The target is a putative pre-16S rRNA nuclease from Alphaproteobacteria.

Target sequence: MPIFNLQDMKTRLKPGTRLVGLDVGDKTIGIAISDSGLTLASPVMTVMRKDWAQDLAAMAKVFKDRQVGGIIVGLPLNMDDSEGPRCTLTRKFANKFLADWKPMGFTREPPLAFEDERLSTFAAKDSLMEGTNLSRRKKEGVIDMLAATHILQGAIKKMP

Starting minibinder: QDEDEDEDRELLILIARFFVALFRENGGSRELYRIALKFFKKYNKDLKEEDFTKTFLEVLKKQ

This is the structural model for those sequences.
């Protein structure tokens, strides 16, 4: 079963490959990438979601170009630790992702872990967006990539 | 005209605030700053690198 705790991700990862961080939303997928040493995360792009085949193709290009070997997905828990509808959608995404891993350019089934995105000092996207006058489209693209970067960096920080 | 400049400035501040927070959470590093700068330049080609650096340092000082 390819869903692991963060603590196990480094041992499950094919050596020399990178981690990708995903911020999965209804209309967008924010993407961030690690270095091969698994120390720092950086933003890559935001996929504007259409249908699964197109979303998969966009992600697959990143995974192939960047030698990605493992996946970190943000899990939007409620503040009381409960899971709401957004977590259900996130888990559905993860299961569909793992069901369709082969066309994404992995040589073997990639390990996947969830990162709790609630508890960082920067975790609240709403807090970041407050007081800005940016157009909605510009905000969404940038915010999603930055959120994915924060998710991935937080996961890396927790890995032994 | 003025709206575009306001949006660019707000985007600059947004990116700087994000990376300052990330910088503080991760012990600060030259590499993390270079990632921030590279992202800024790629996303905002019309804004000057010096403006990002000035804003980054101002945000870092106030925290």
């Amino acid at each position: 079963m390819p869903i692991f705790n963060l603590q196990d991700m480094k041992t499950r990862l094919k050596p020399g490959t990178r981690l990708v961080g995903l911020d999965v939303g209804d209309k967008t997928i924010g993407i961030a990438i690690s270095d091969s040493g698994l120390t720092l995360a950086s933003p890559v792009m935001t996929v504007m979601r259409k249908d699964w085949a197109q979303d998969l193709a966009a992600m697959a290009k990143v995974f192939k170009d960047r030698q990605v070997g493992g996946i970190i997905v943000g899990l939007p828990l409620n503040m009381d630790d409960s899971e709401g509808p957004r977590c259900t959608l996130t888990r559905k995404f993860a299961n569909k992702f793992l069901a369709d891993w082969k066309p994404m350019g992995f040589t073997r089934e990639p390990p996947l872990a969830f990162e709790d995105e609630r508890l960082s000092t920067f975790a609240a996207k709403d807090s970041l967006m407050e007081g800005t006058n940016l157009s909605r489209r510009k905000k969404e693209g940038v915010i999603d990539m930055l959120a994915a970067t924060h998710i991935l960096q937080g996961a890396i920080k927790k890995m032994p | 005209q003025d709206e575009d400049e306001d949006e660019d400035r707000e985007l600059l501040i947004l990116i700087a605030r994000f990376f300052v927070a990330l910088f503080r959470e991760n012990g600060g590093s030259r590499e993390l700053y270079r990632i921030a700068l590279k992202f800024f330049k790629k996303y905002n080609k019309d804004l000057k690198e010096e403006d990002f650096t000035k804003t980054f340092l101002e945000v870092l000082k106030k925290q």

Every structure and binding outcome here is a computer prediction, not a measurement.

## Trial 1: L14A+F39M

Q: Binder L14, in helix 1, rests against target L128, while F39, in helix 2, lies against target P43, M145 and L146. Does L14A+F39M sacrifice binding strength?

A: Yes, predicted strength falls sharply, and no reliable pose emerges. Shrinking one side chain and removing the other's ring probably weakens hydrophobic packing, though the two effects can't be separated.

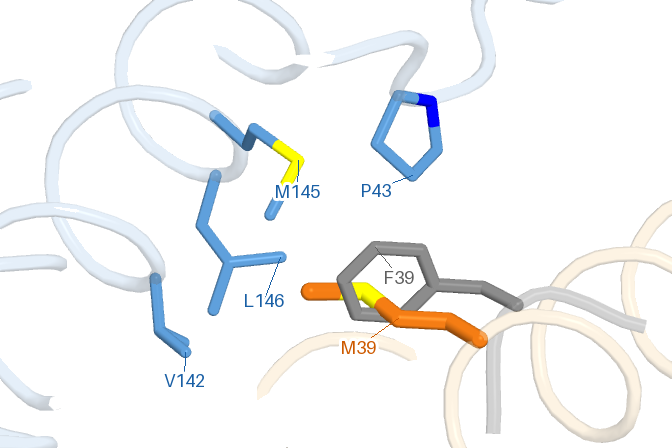
F39M near target P43, V142, M145 and L146, with the old side chain gray, the new one orange and target residues blue. The close-ups each come from a single predicted structure, whose polar contacts are dashed; a bond that most other predictions lack is treated as absent in the text.

## Trial 2: F39H

Q: The binder's F39 again starts against target P43, M145 and L146. How would you characterise the binding outcome of F39H?

A: Predicted binding is severely impaired, and the binder's placement becomes uncertain. Histidine keeps a ring but adds polar nitrogens, which likely suit this greasy patch poorly.

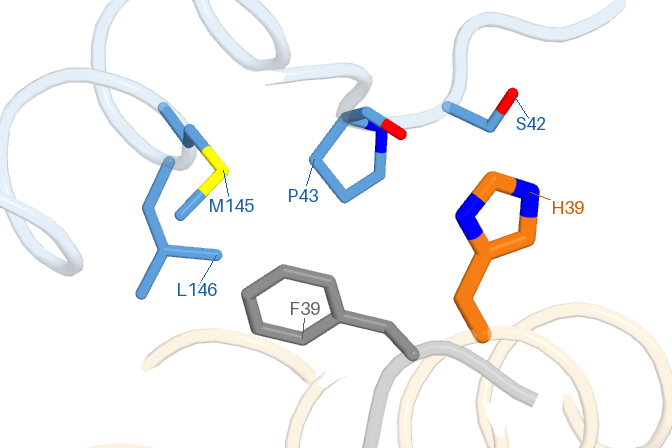
F39H, laid onto the earlier pose, near target S42, P43, M145 and L146.

## Trial 3: E7D

Q: Binder E7, early in helix 1, leans on target L134. Is E7D an upgrade or a downgrade?

A: Neither; it is a predicted sideways move. The shorter aspartate only grazes target N133, L134 and S135, and binder D8 loses its salt bridge to target K138. Neither that bridge nor E7's packing seems essential. The starting sequence remains the working design.

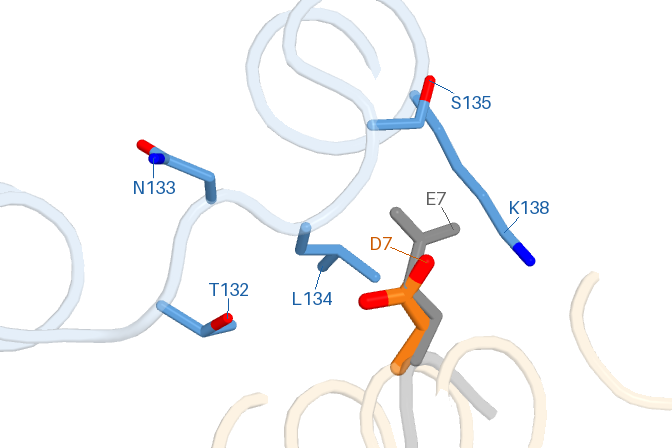
E7D near target N133, L134, S135 and K138.

## Trial 4: E7A+L11I

Q: Binder E7 shares target L134 with L11, a helical turn along, which also reaches target V142. Is E7A+L11I beneficial, detrimental or neutral?

A: Detrimental, by prediction, with no dependable pose. Since shortening E7 to aspartate is tolerated, isoleucine's different shape may be the problem, although alanine also removes a charge.

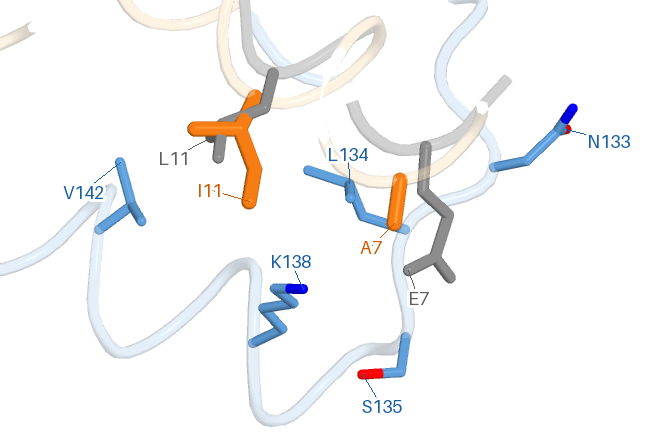
E7A+L11I near target L134, K138 and V142.

## Trial 5: E7S+I35W

Q: Binder E7 touches target L134, and I35, in helix 2, sits against target L40 and S42. Does E7S+I35W sacrifice binding strength?

A: Yes, the predicted loss is large, and the binder finds no clear placement. Tryptophan may be too bulky for isoleucine's place, but the serine could contribute too.

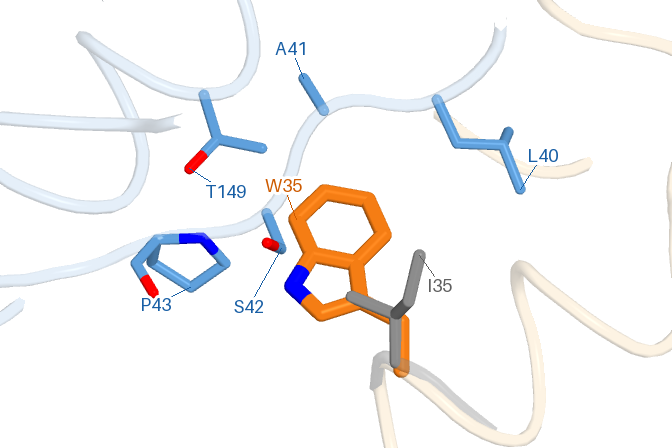
I35W, laid onto the earlier pose, near target L40, S42 and P43.

## Trial 6: E7F+L22S

Q: Binder E7 and L22 lie toward opposite ends of helix 1, meeting target L134 and Q153 respectively. How would you characterise the outcome of E7F+L22S?

A: Predicted binding is impaired, and the pose is unresolved. Serine gives up leucine's packing surface, while phenylalanine puts a ring beside the target's loop. Either could be responsible.

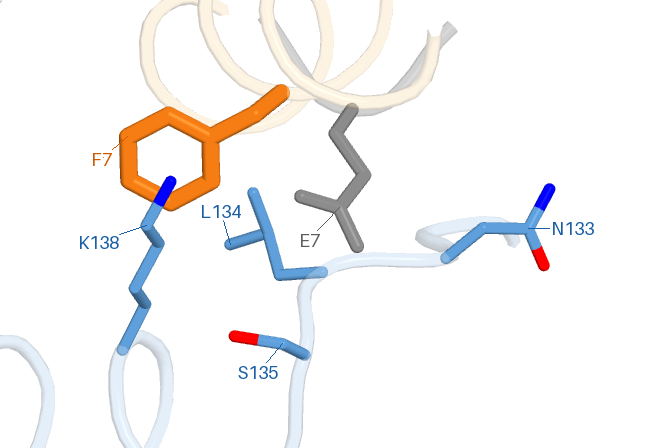
E7F near target N133, L134 and S135.

## Trial 7: L11Y+E25Q

Q: Binder L11 contacts target L134 and V142. E25, late in helix 1, hydrogen-bonds to target T121 and H150, and through backbone to K157. Is L11Y+E25Q an upgrade or a downgrade?

A: A predicted downgrade. Y11 keeps leucine's partners, but Q25 loses the hydrogen bonds, suggesting that the carboxylate matters. Binder E10, F18 and F19 also lose touch with target L134, T149 and P43, respectively. A new hydrogen bond from binder Y43 to the backbone of target V44 apparently can't compensate.

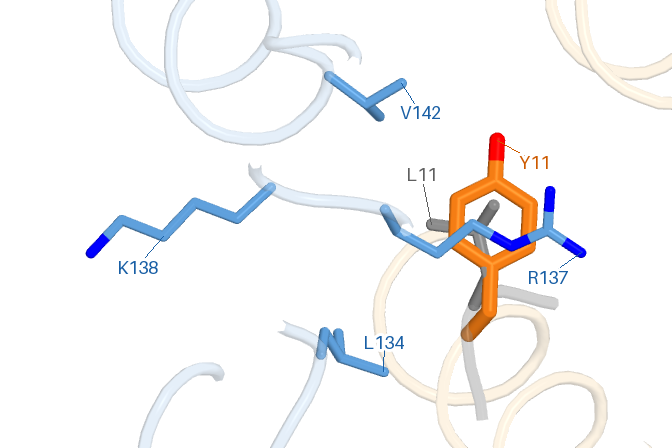
L11Y near target L134, K138 and V142.

## Trial 8: L11Q+E31Y

Q: Binder L11 lies against target L134 and V142, and E31, in helix 2, against target L40. Is L11Q+E31Y beneficial, detrimental or neutral?

A: Strongly detrimental in the prediction, with no trustworthy pose. A polar amide between hydrophobic partners is a plausible cause, though tyrosine's role isn't isolated.

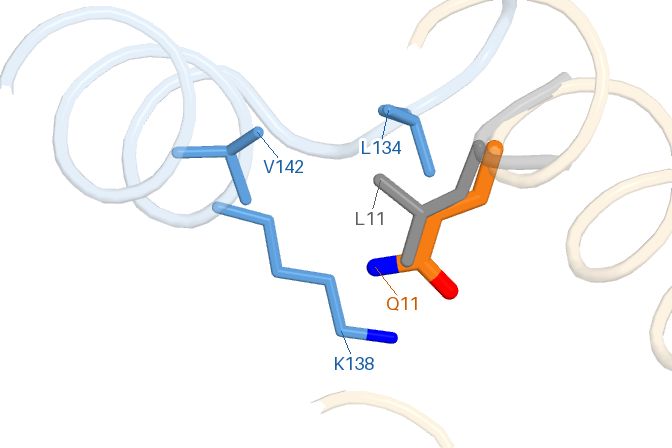
L11Q near target L134, K138 and V142.

## Trial 9: L22M+R24L

Q: Binder L22 touches target Q153, while nearby R24 has no lasting target contact. Does L22M+R24L sacrifice binding strength?

A: No, predicted strength improves, and both mutations enter the working design. M22 keeps Q153 and adds target H150, perhaps because methionine is longer and more flexible. Binder L32 lets go of target L40. L24 stays off the target, but an indirect contribution remains possible.

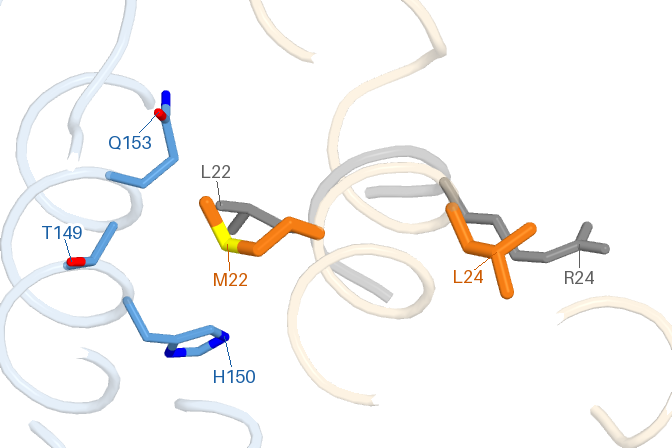
L22M+R24L, shown with target T149, H150 and Q153.

## Trial 10: L11V+E31H

Q: Binder L11 spans target L134 and V142, while E31 now only brushes target L40. How would you characterise the outcome of L11V+E31H?

A: Predicted binding is impaired. H31 settles against L40, but V11 no longer reaches V142, and binder E7 loses L134. Valine may be too short here.

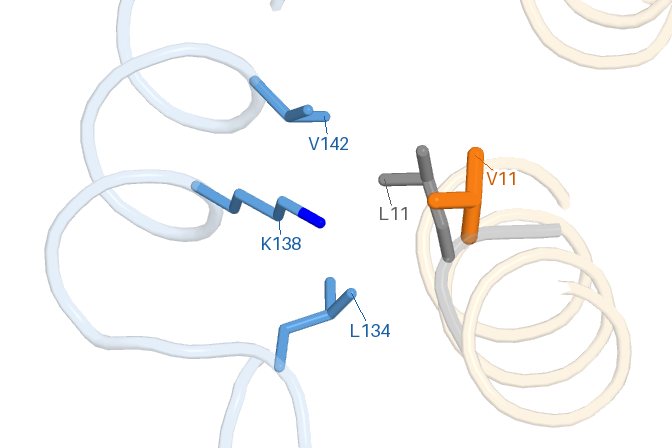
L11V near target L134, K138 and V142.

## Trial 11: M22V+S29Q

Q: Binder M22 lies against target H150 and Q153, and S29, in the loop after helix 1, skims target L40. Is M22V+S29Q an upgrade or a downgrade?

A: A large predicted downgrade. V22 keeps H150 but loses Q153. Q29 still only skims L40, though binder E31 and L32 regain contact with it. Lost reach at position 22 is a likely factor, but the loop mutation may matter too.

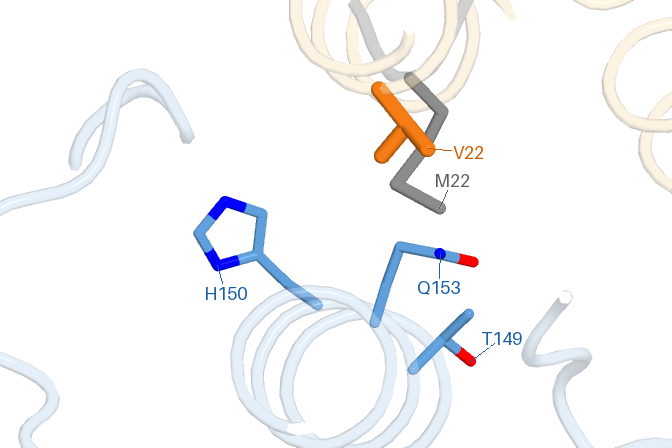
M22V near target T149, H150 and Q153.

## Trial 12: L14I

Q: In the working design, binder L14 nestles against target L128 and I143. Is L14I beneficial, detrimental or neutral?

A: Beneficial, by prediction, and it is carried forward. I14 keeps L128 and trades I143 for target M129. Size and hydrophobicity hardly change, so branching closer to the backbone probably fits this spot better.

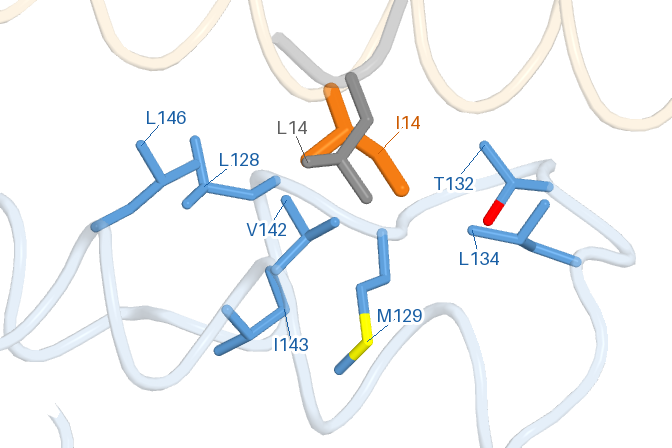
L14I near target L128, M129, T132 and I143.

## Trial 13: Y43Q+K54R

Q: Binder Y43, in helix 2, contacts target V142 and M145. K54, in helix 3, has no persistent target contact. Does Y43Q+K54R sacrifice binding strength?

A: No, predicted strength improves, and both join the working design. Q43 retains only V142, and R54 stays clear of the target. The contacts don't explain the gain, and neither mutation can take sole credit.

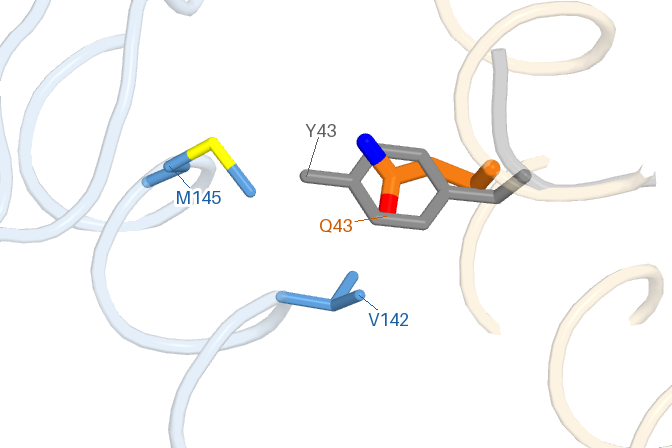
Y43Q near target V142 and M145.

## Trial 14: L12A

Q: Binder L12, in helix 1, makes no consistent contact with the target. How would you characterise the outcome of L12A?

A: Predicted binding is impaired. A12 doesn't engage the target either, yet binder E25 loses its hydrogen bond to target H150. Leucine may support the binder's own fold and so help position the helix.

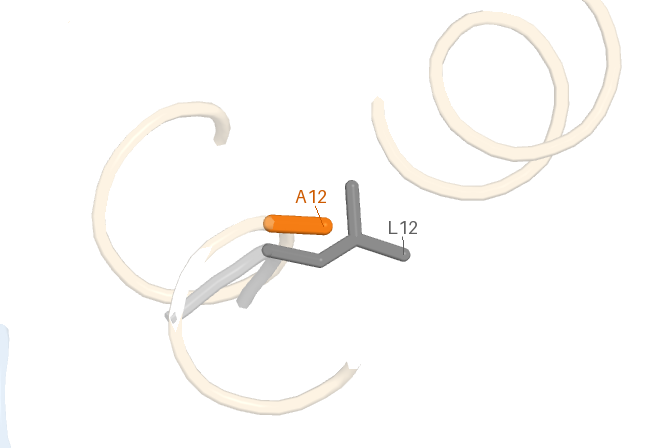
L12A, with no target residue close enough to draw.

## Trial 15: E31G+K45P

Q: Binder E31 currently rests on target L40, while K45, in the loop after helix 2, has no regular target partner. Is E31G+K45P an upgrade or a downgrade?

A: Neither; predicted binding is about the same, and the working design stays. G31 has only faint contact with L40, and P45 stays off the target. E31's packing looks dispensable, unless proline offsets its loss.

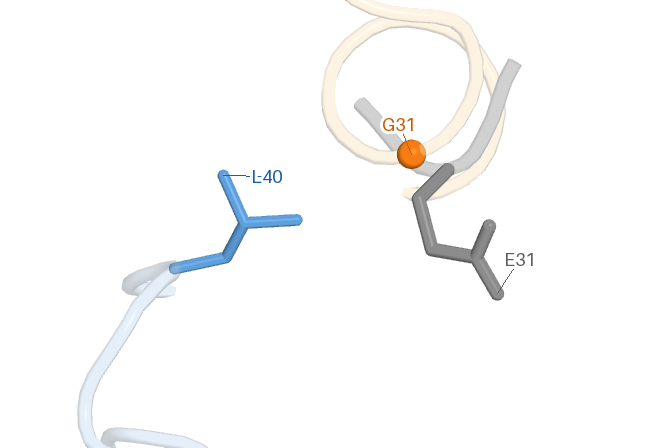
E31G near target L40.

## Trial 16: R17T+F19H

Q: In helix 1, binder R17 lies along target L128 and hydrogen-bonds to the backbone of target S127, L128 and E130. Binder F19 touches target P43. Is R17T+F19H beneficial, detrimental or neutral?

A: Strongly detrimental in the prediction, leaving no credible pose. Threonine is probably too short to replace arginine's hydrogen bonds, and histidine makes a hydrophobic contact more polar. Either or both could explain the drop.

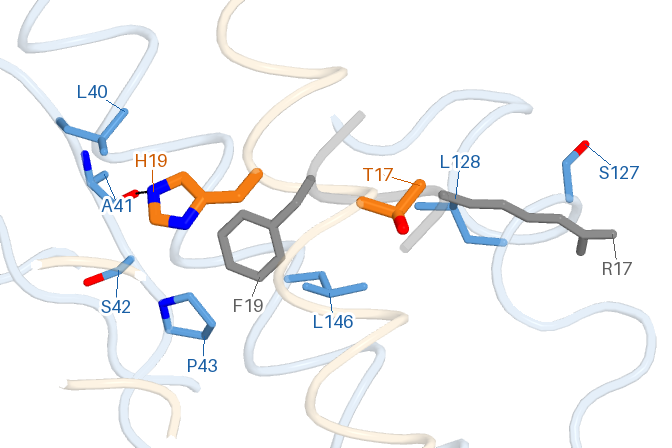
R17T+F19H near target P43, S127 and L128.

## What this target wants

The best design carries L14I+L22M+R24L+Y43Q+K54R. It is predicted to bind far better than the start, with a confidently modelled interface.

Final sequence: QDEDEDEDRELLIIIARFFVAMFLENGGSRELYRIALKFFKKQNKDLKEEDFTRTFLEVLKKQ

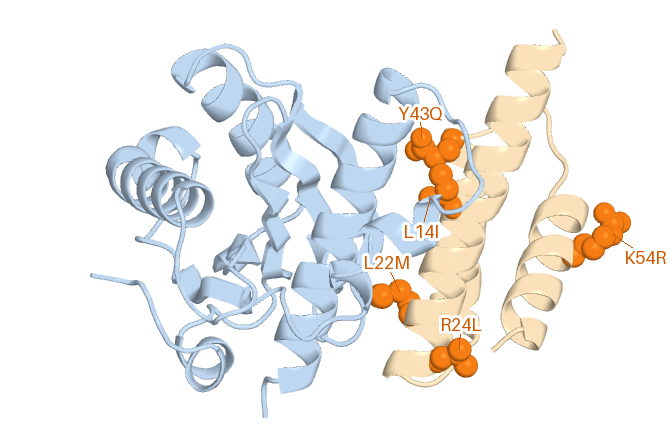
The final complex, with the target pale blue, the binder pale orange and mutated side chains as orange spheres.

The predictions favor a well-fitted hydrophobic center. That means binder L11 against target L134 and V142, I14 against L128 and M129, F18 against F122, L128, L146, T149 and H150, and F39 against P43, V142, M145 and L146. Single mutations support isoleucine over leucine at 14 and phenylalanine over histidine at 39; F18 is never varied. Paired mutations more tentatively favor keeping F19 and I35, with a long, flexible methionine at 22 reaching target H150 and Q153.

Around that center, the modelled interface uses binder R17 and E10 to hydrogen-bond to the target's backbone along S127 to L134, and E25 to engage target T121 and H150. Binder positions 7 and 31 seem more forgiving, and 43 accommodates glutamine.

The predictions argue against polar or undersized side chains at the hydrophobic contacts and, less certainly, extra bulk at 35. They also favor leaving L12 intact, even though it has no steady hold on the target.